The target was the glycine cleavage system H protein.

Target sequence: MLLPKELKYSAEHEWVKAEGTRARIGITDFAQSELGDIVFIELPEVGDEVTAGEAFGSIESVKTVSDLYSPVTGQVVEVNKELEDNLEWVNESPYEKGWMIVVEMSDPSELERLLSAEEYEAKYKKD

Starting minibinder sequence: SSPAERELMREEKAVLLGIADRYNARRAAGMSRREAYRLFRQAMDRSKAEYFAEVREVERREAQ

Co-folded model of the target and the binder:
């Protein structure tokens, strides 16, 4: 399972990269593999508020539609606008080009409740 | 999946991407997010229902 060790992970399959007071967020390689090819994504706008554990957007593949849940609370300061024209980045580059939003965290201690790569793998590993 | 199922999925992906493009075009032309999404959701759901029915038919034929 591809899981960068410097990231934190939610039970809803979002990853978080802490960048000072900001959190960069996308979905895991596992999540994109379960979804299959992405055909649509709905993301918030810069300035929107997001709350830990609540939906910030949605993602849709040929097989299914899923909500995107924020791992942290704060205000959206960046949105990956290039995804509208490059949806395959979510499938092909989930941890780099496939990032979705950047949040200015109002409560950075929320990062302490997220899973390490090892904890995430142990929780979702299948034989 | 069989070659027939892979072809159906490839065709459905193209249809769904077209529906998404129409959503973006409507938004760019000034349609409200609510109305553009309503049309988008209707089209996506209809297409997927037809796709899954076709997949089930292919699987039925291949399992005989």
């Amino acid at each position: 399972m591809l899981l960068p060790k410097e990231l934190k992970y939610s039970a809803e399959h979002e990853w978080v990269k802490a960048e000072g007071t900001r959190a960069r967020i996308g979905i895991t390689d596992f999540a994109q593999s379960e979804l299959g090819d992405i055909v649509f994504i709905e993301l918030p706008e810069v300035g929107d508020e997001v709350t830990a554990g609540e939906a910030f957007g949605s993602i849709e593949s040929v097989k299914t539609v899923s909500d995107l849940y924020s791992p942290v609370t704060g205000q959206v300061v960046e949105v990956n606008k290039e995804l509208e024209d490059n949806l395959e980045w979510v499938n092909e580059s989930p941890y780099e080009k496939g990032w979705m939003i950047v949040v200015e965290m109002s409560d950075p201690s929320e990062l302490e409740r997220l899973l390490s790569a090892e904890e995430y793998e142990a929780k979702y590993k299948k034989d | 999946s069989s070659p027939a199922e892979r072809e159906l999925m490839r065709e459905e992906k193209a249809v769904l991407l077209g529906i998404a493009d129409r959503y973006n075009a409507r938004r760019a032309a000034g349609m409200s997010r609510r109305e553009a999404y309503r049309l988008f959701r209707q089209a996506m759901d209809r297409s997927k229902a037809e796709y899954f029915a076709e997949v089930r038919e292919v699987e039925r034929r291949e399992a005989q």

All structures and binding effects described here were predicted by computation, and none was measured.

The first step put glutamine in place of Leu16, a residue on the binder's first helix that rested against the target's Val39 and Val62. The model suggested that this left affinity lower than before. Gln16 made no lasting contact, and the binder settled in a different orientation, probably because a polar amide was a poor partner for two valines. The starting sequence remained the working design.

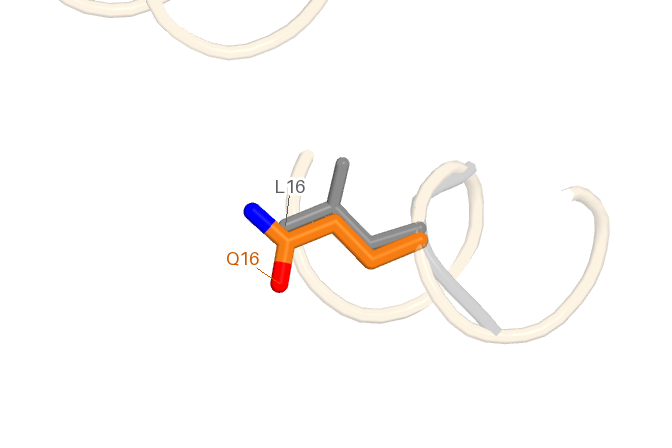
Glutamine in place of Leu16, with the old binder laid onto the new pose; close-ups show the old side chain in gray, the new in orange and target residues in blue, though none is near enough to draw here. Here and below, any dashes link polar atoms that lie close in one sampled model; only those that persist from model to model count as bonds in the text.

Next came phenylalanine in place of Ile19, a first-helix residue with no consistent contact with the target. The variant's predicted affinity was far higher than that of the working design. Phe19 did not engage the target either, so the contacts did not explain the gain. The larger ring may have improved the binder's own packing. The substitution was carried forward.

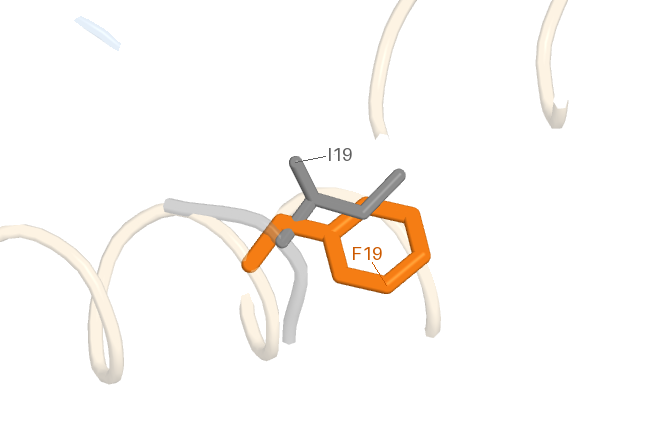
Phenylalanine in place of Ile19, with no target residue close enough to be drawn.

On the second helix, arginine was tried in place of Lys48. The lysine lay against the target's Glu60 and Val62, formed a salt bridge with Glu60 and hydrogen-bonded to the backbone of Ser61 and Val62. The verdict was a loss in predicted affinity. Arg48 kept the salt bridge and hydrogen bonds but lost the packing, suggesting that its broad guanidinium group fitted less snugly. New contacts from binder Ala20 to target Phe40 and from binder Phe40 to target Glu60 did not compensate, and lysine stayed.

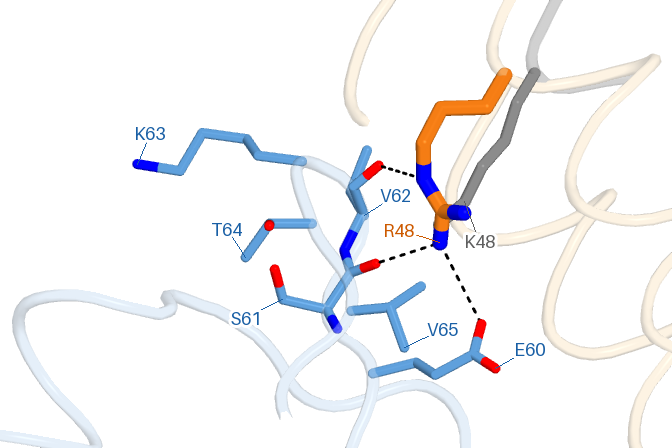
Arginine in place of Lys48, beside the target stretch from Glu60 to Val65.

The following step put lysine in place of Met44, which leaned on the target's Glu60 from the second helix. According to the model, affinity ended up far lower than before. The variant could not be placed reliably on the target, leaving no contacts to read. Although lysine can pair with glutamate, this site may have needed methionine's uncharged bulk, and another positive charge between the binder's Arg41 and Lys48 may have been repelled. Met44 was kept.

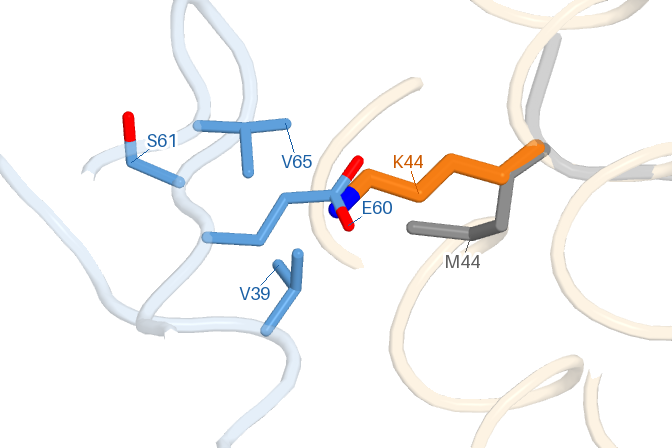
Lysine in place of Met44, with the variant laid onto the earlier design's pose near target Val39, Glu60, Ser61 and Val65.

Methionine then went in place of Tyr23, a first-helix residue that sat against the target's Phe40. Compared with the working design, the variant was expected to bind more weakly. Met23 still reached that phenylalanine, but binder Asn24 lost its contact with target Glu84, and binder Arg33 lost its salt bridge to target Glu42. The rigid tyrosine ring perhaps held this end of the interface in position better than a flexible chain could. Tyrosine was retained.

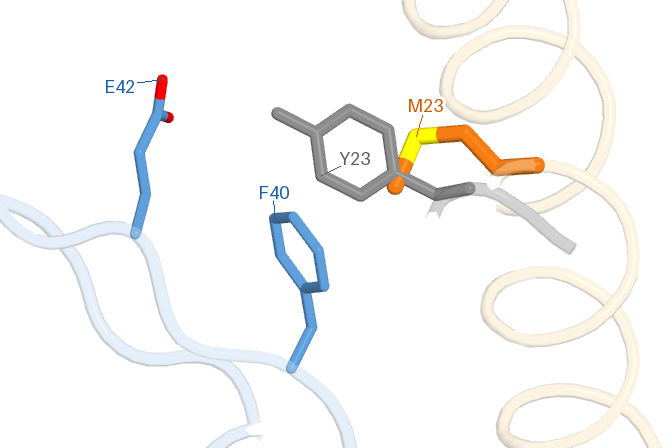
Methionine in place of Tyr23, with target Phe40 and Glu42.

Another step put valine in place of Leu16, the leucine touching the target's Val39 and Val62. The computed verdict was a large loss of affinity. Val16 met Val39 but no longer Val62. Elsewhere, binder Ala20 gained contact with target Phe40, and binder Arg33 with target Pro44 and the backbone of Leu43. Valine was probably too short to span both partners, and its branching near the backbone also suits helices less well. The substitution was dropped.

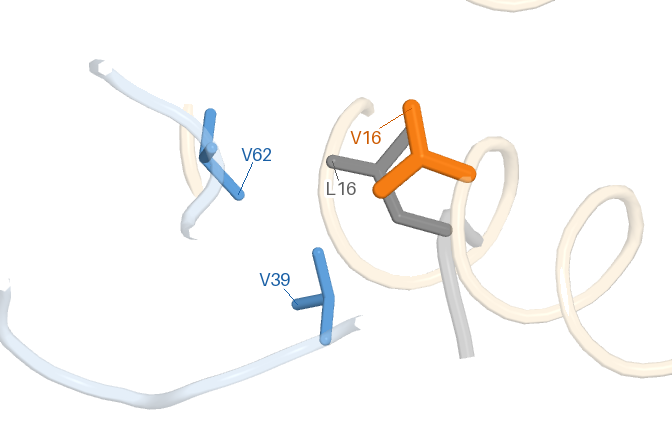
Valine in place of Leu16, with target Val39 and Val62.

Further along the first helix, methionine was tried in place of Arg27, which only grazed the target's Glu45. The model suggested that affinity stayed about where it had been. Met27 found no regular partner, and the contact between binder Asn24 and target Glu84 disappeared. The arginine's charge apparently contributed little from the rim of the interface. The working design kept Arg27.

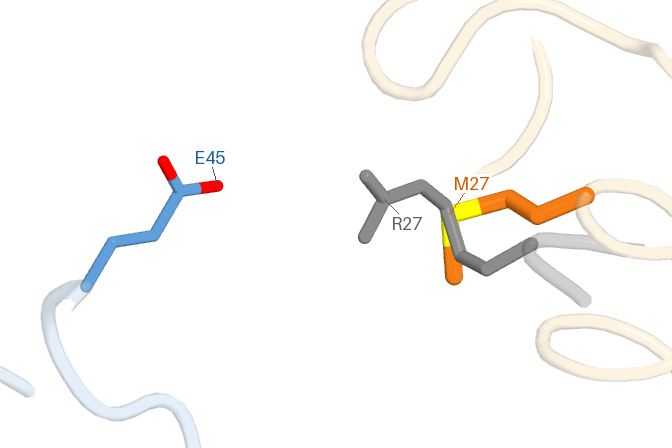
Methionine in place of Arg27, with target Glu45.

Asparagine was then put in place of Tyr51, which pressed on the target's Val62 from the second helix. Modelled affinity came out below that of the working design. Asn51 had no persistent contact with the target, although binder Ala20 now touched target Phe40 and binder Tyr37 touched target Glu42. A short polar side chain presumably could not cover the valine as the ring had. Tyr51 remained.

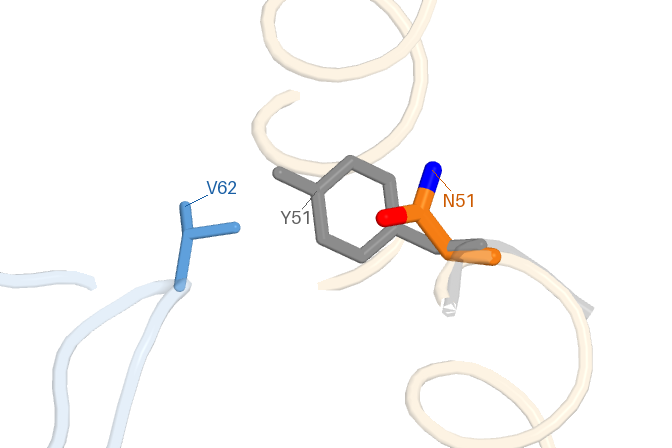
Asparagine in place of Tyr51, with target Val62.

The next substitution was methionine in place of Leu16, again opposite the target's Val39 and Val62. The verdict was a predicted loss. Met16 reached both valines, but binder Lys48 stopped packing against target Val62. Together with the glutamine and valine results, this suggested that the site favored leucine's particular shape as well as its reach and nonpolar character. Leucine stayed.

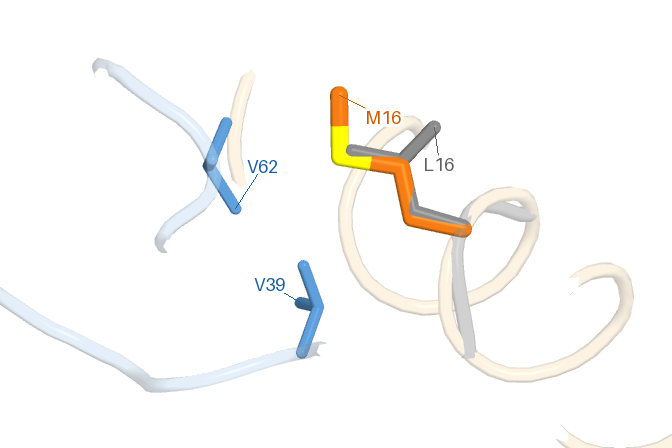
Methionine in place of Leu16, with target Val39 and Val62.

Glutamate went in place of Lys48, whose side chain paired with the target's Glu60, lay along Glu60 and Val62, and bonded to the backbone of Ser61 and Val62. The model put affinity far lower than before. No dependable arrangement of the complex emerged. Reversing the charge likely set one carboxylate against another and removed the donor for the backbone hydrogen bonds, which would explain why it cost more than arginine had. Lys48 was retained.

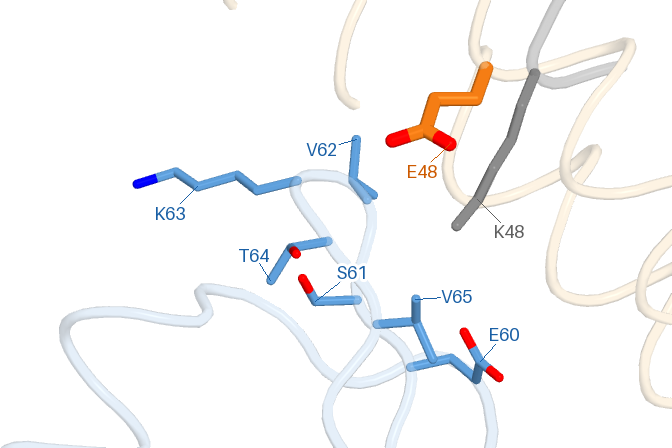
Glutamate in place of Lys48, beside target residues Glu60 through Val65.

Glutamate was also tried in place of Tyr51, the ring resting on the target's Val62. This variant was predicted to bind much more weakly than the working design. Its position on the target was too uncertain for contacts to be assigned. Like asparagine, glutamate removed the aromatic surface, and bringing a charge near a nonpolar valine may have added to the penalty. The working design was unchanged.

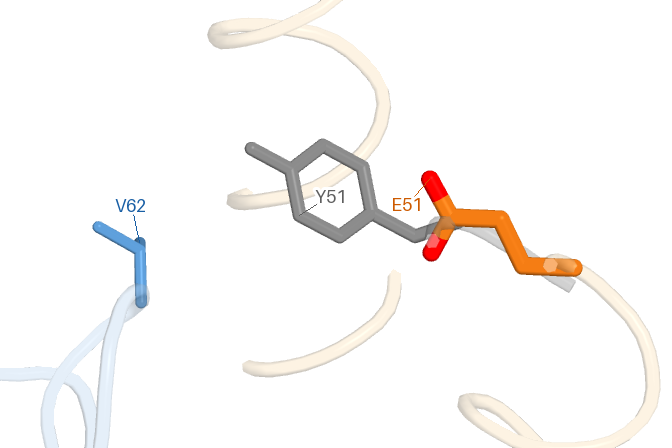
Glutamate in place of Tyr51, with target Val62.

Back on the first helix, methionine went in place of Ala20, which lightly brushed the target's Val39 and Phe40. The verdict was a large loss in computed affinity. The model found no convincing way to seat the variant. The alanine's light contact probably reflected a narrow gap between the two proteins, with too little room for a long side chain. Alanine was kept.

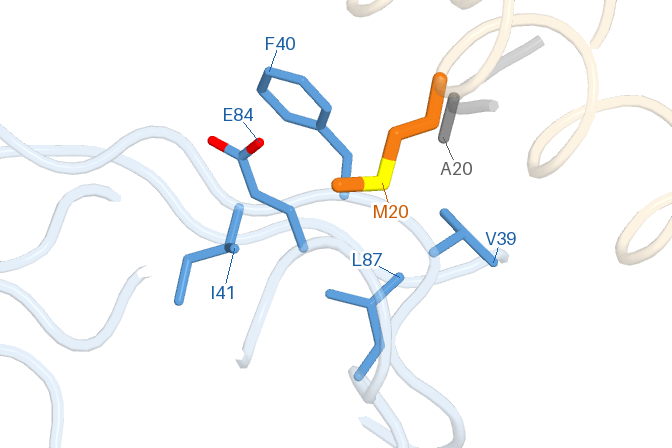
Methionine in place of Ala20, with target Val39, Phe40, Ile41, Glu84 and Leu87.

One helical turn further on, histidine was put in place of Asn24, which lay against the target's Glu84. The model suggested that this left affinity higher than before. His24 preserved that packing and added a hydrogen bond to Glu84. The imidazole ring plausibly carried a donor closer to the carboxylate than the shorter amide could. His24 joined Phe19 in the working design.

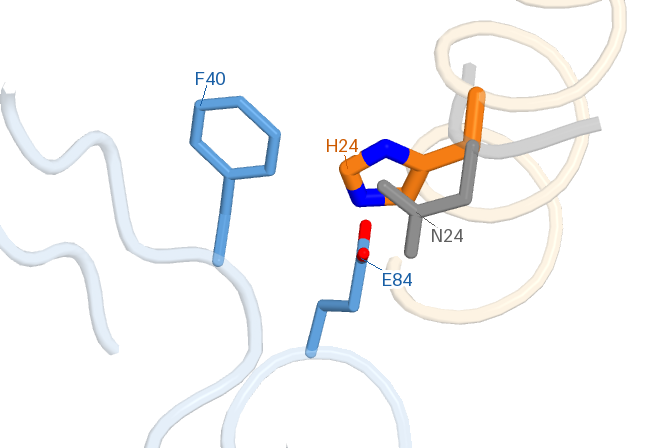
Histidine in place of Asn24, with target Phe40 and Glu84.

The next step put valine in place of Glu12, a first-helix residue that packed against the target's Val62. Set beside the updated working design, the variant had far lower predicted affinity. Val12 only skimmed Val62. New contacts from binder Met9 to target Val62, binder Ala20 to target Phe40, and binder Arg33 to the backbone of target Phe56 did not offset the change. Glutamate's reach and greater ease in a helix seemingly mattered more than a nonpolar match, and Glu12 stayed.

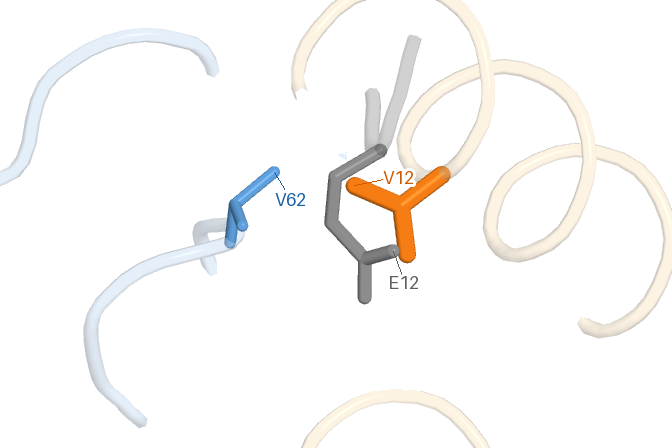
Valine in place of Glu12, with target Val62.

Threonine was tried in place of Arg41, which formed a salt bridge from the second helix to the target's Glu60. The verdict was a loss of modelled affinity. Thr41 had no stable hold on the target, and binder His24 lost its hydrogen bond to target Glu84, while binder Tyr37 gained contact with target Phe40. The likeliest cause was the missing charge pair, which a short neutral side chain could not replace. Arginine was kept.

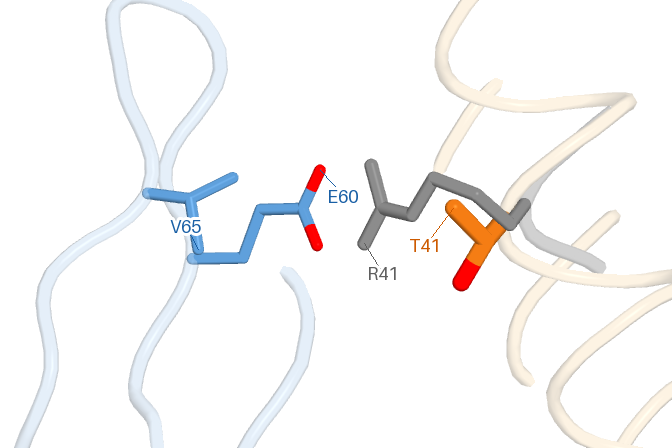
Threonine in place of Arg41, with target Glu60 and Val65.

Valine then went in place of Arg41, the same salt-bridge partner of the target's Glu60. The model indicated that affinity was far lower than before. Val41 made no sustained contact, binder Tyr37 again met target Phe40, and binder Lys48 no longer packed against target Glu60. Both substitutions at this position removed the salt bridge, and the disturbance at Lys48 may have made this one costlier. Arg41 remained.

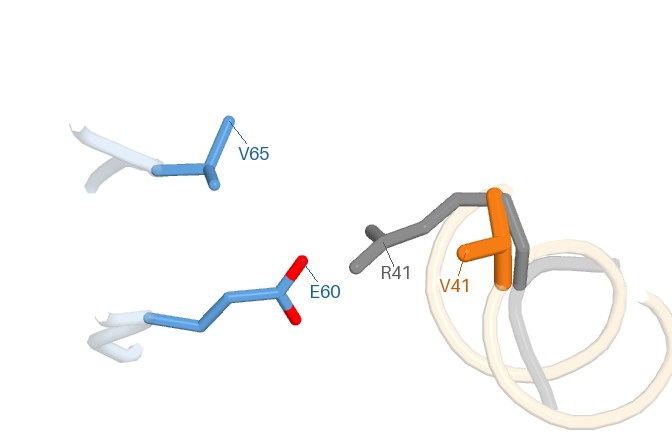
Valine in place of Arg41, with target Glu60 and Val65.

The best design overall carried phenylalanine in place of Ile19 and histidine in place of Asn24. It was predicted to bind far better than the starting sequence, and its interface was modelled with confidence.

Final minibinder sequence: SSPAERELMREEKAVLLGFADRYHARRAAGMSRREAYRLFRQAMDRSKAEYFAEVREVERREAQ

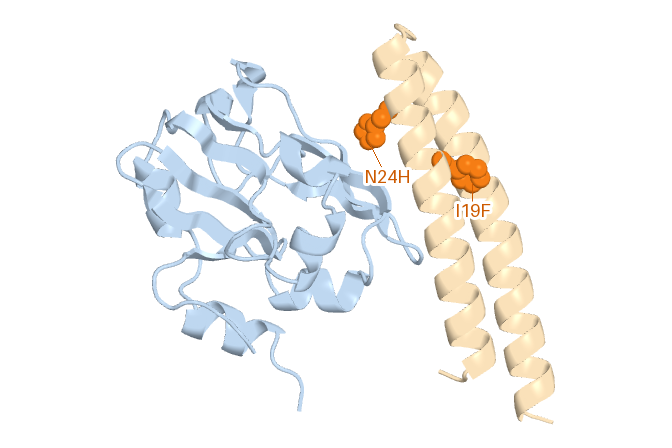
The whole final complex, with the target in pale blue, the binder in pale orange, and the substituted Phe19 and His24 side chains as orange spheres.

The predictions favored a binder that covered the target's Val39, Phe40 and Val62 with closely fitting side chains. That meant leucine at binder position 16 to span the valines, aromatic rings at 23 and 51, and the reach of glutamate at 12. Around the target's acidic Glu60, they favored long, positive side chains at binder positions 41 and 48, with lysine preferred to arginine at 48, and an uncharged methionine between them at 44. The predicted gains came from histidine at 24, hydrogen-bonding to the target's Glu84, and from phenylalanine at 19, whose large benefit had no direct contact to explain it. The binder's Met9, Lys13, Leu17, Arg33, Phe40 and Phe52 also touched the target in the final complex but were never varied, while replacing Arg27 with methionine made little difference.

The predictions argued against a long side chain at binder position 20, shorter branched ones at 12, 16 or 41, a polar one at 16, a small polar one at 51, positive charge at 44, and negative charge at 48 or 51. Even substitutions that preserved charge or nonpolar character lost predicted affinity at 16 and 48, suggesting that this target rewarded shape as well as chemistry.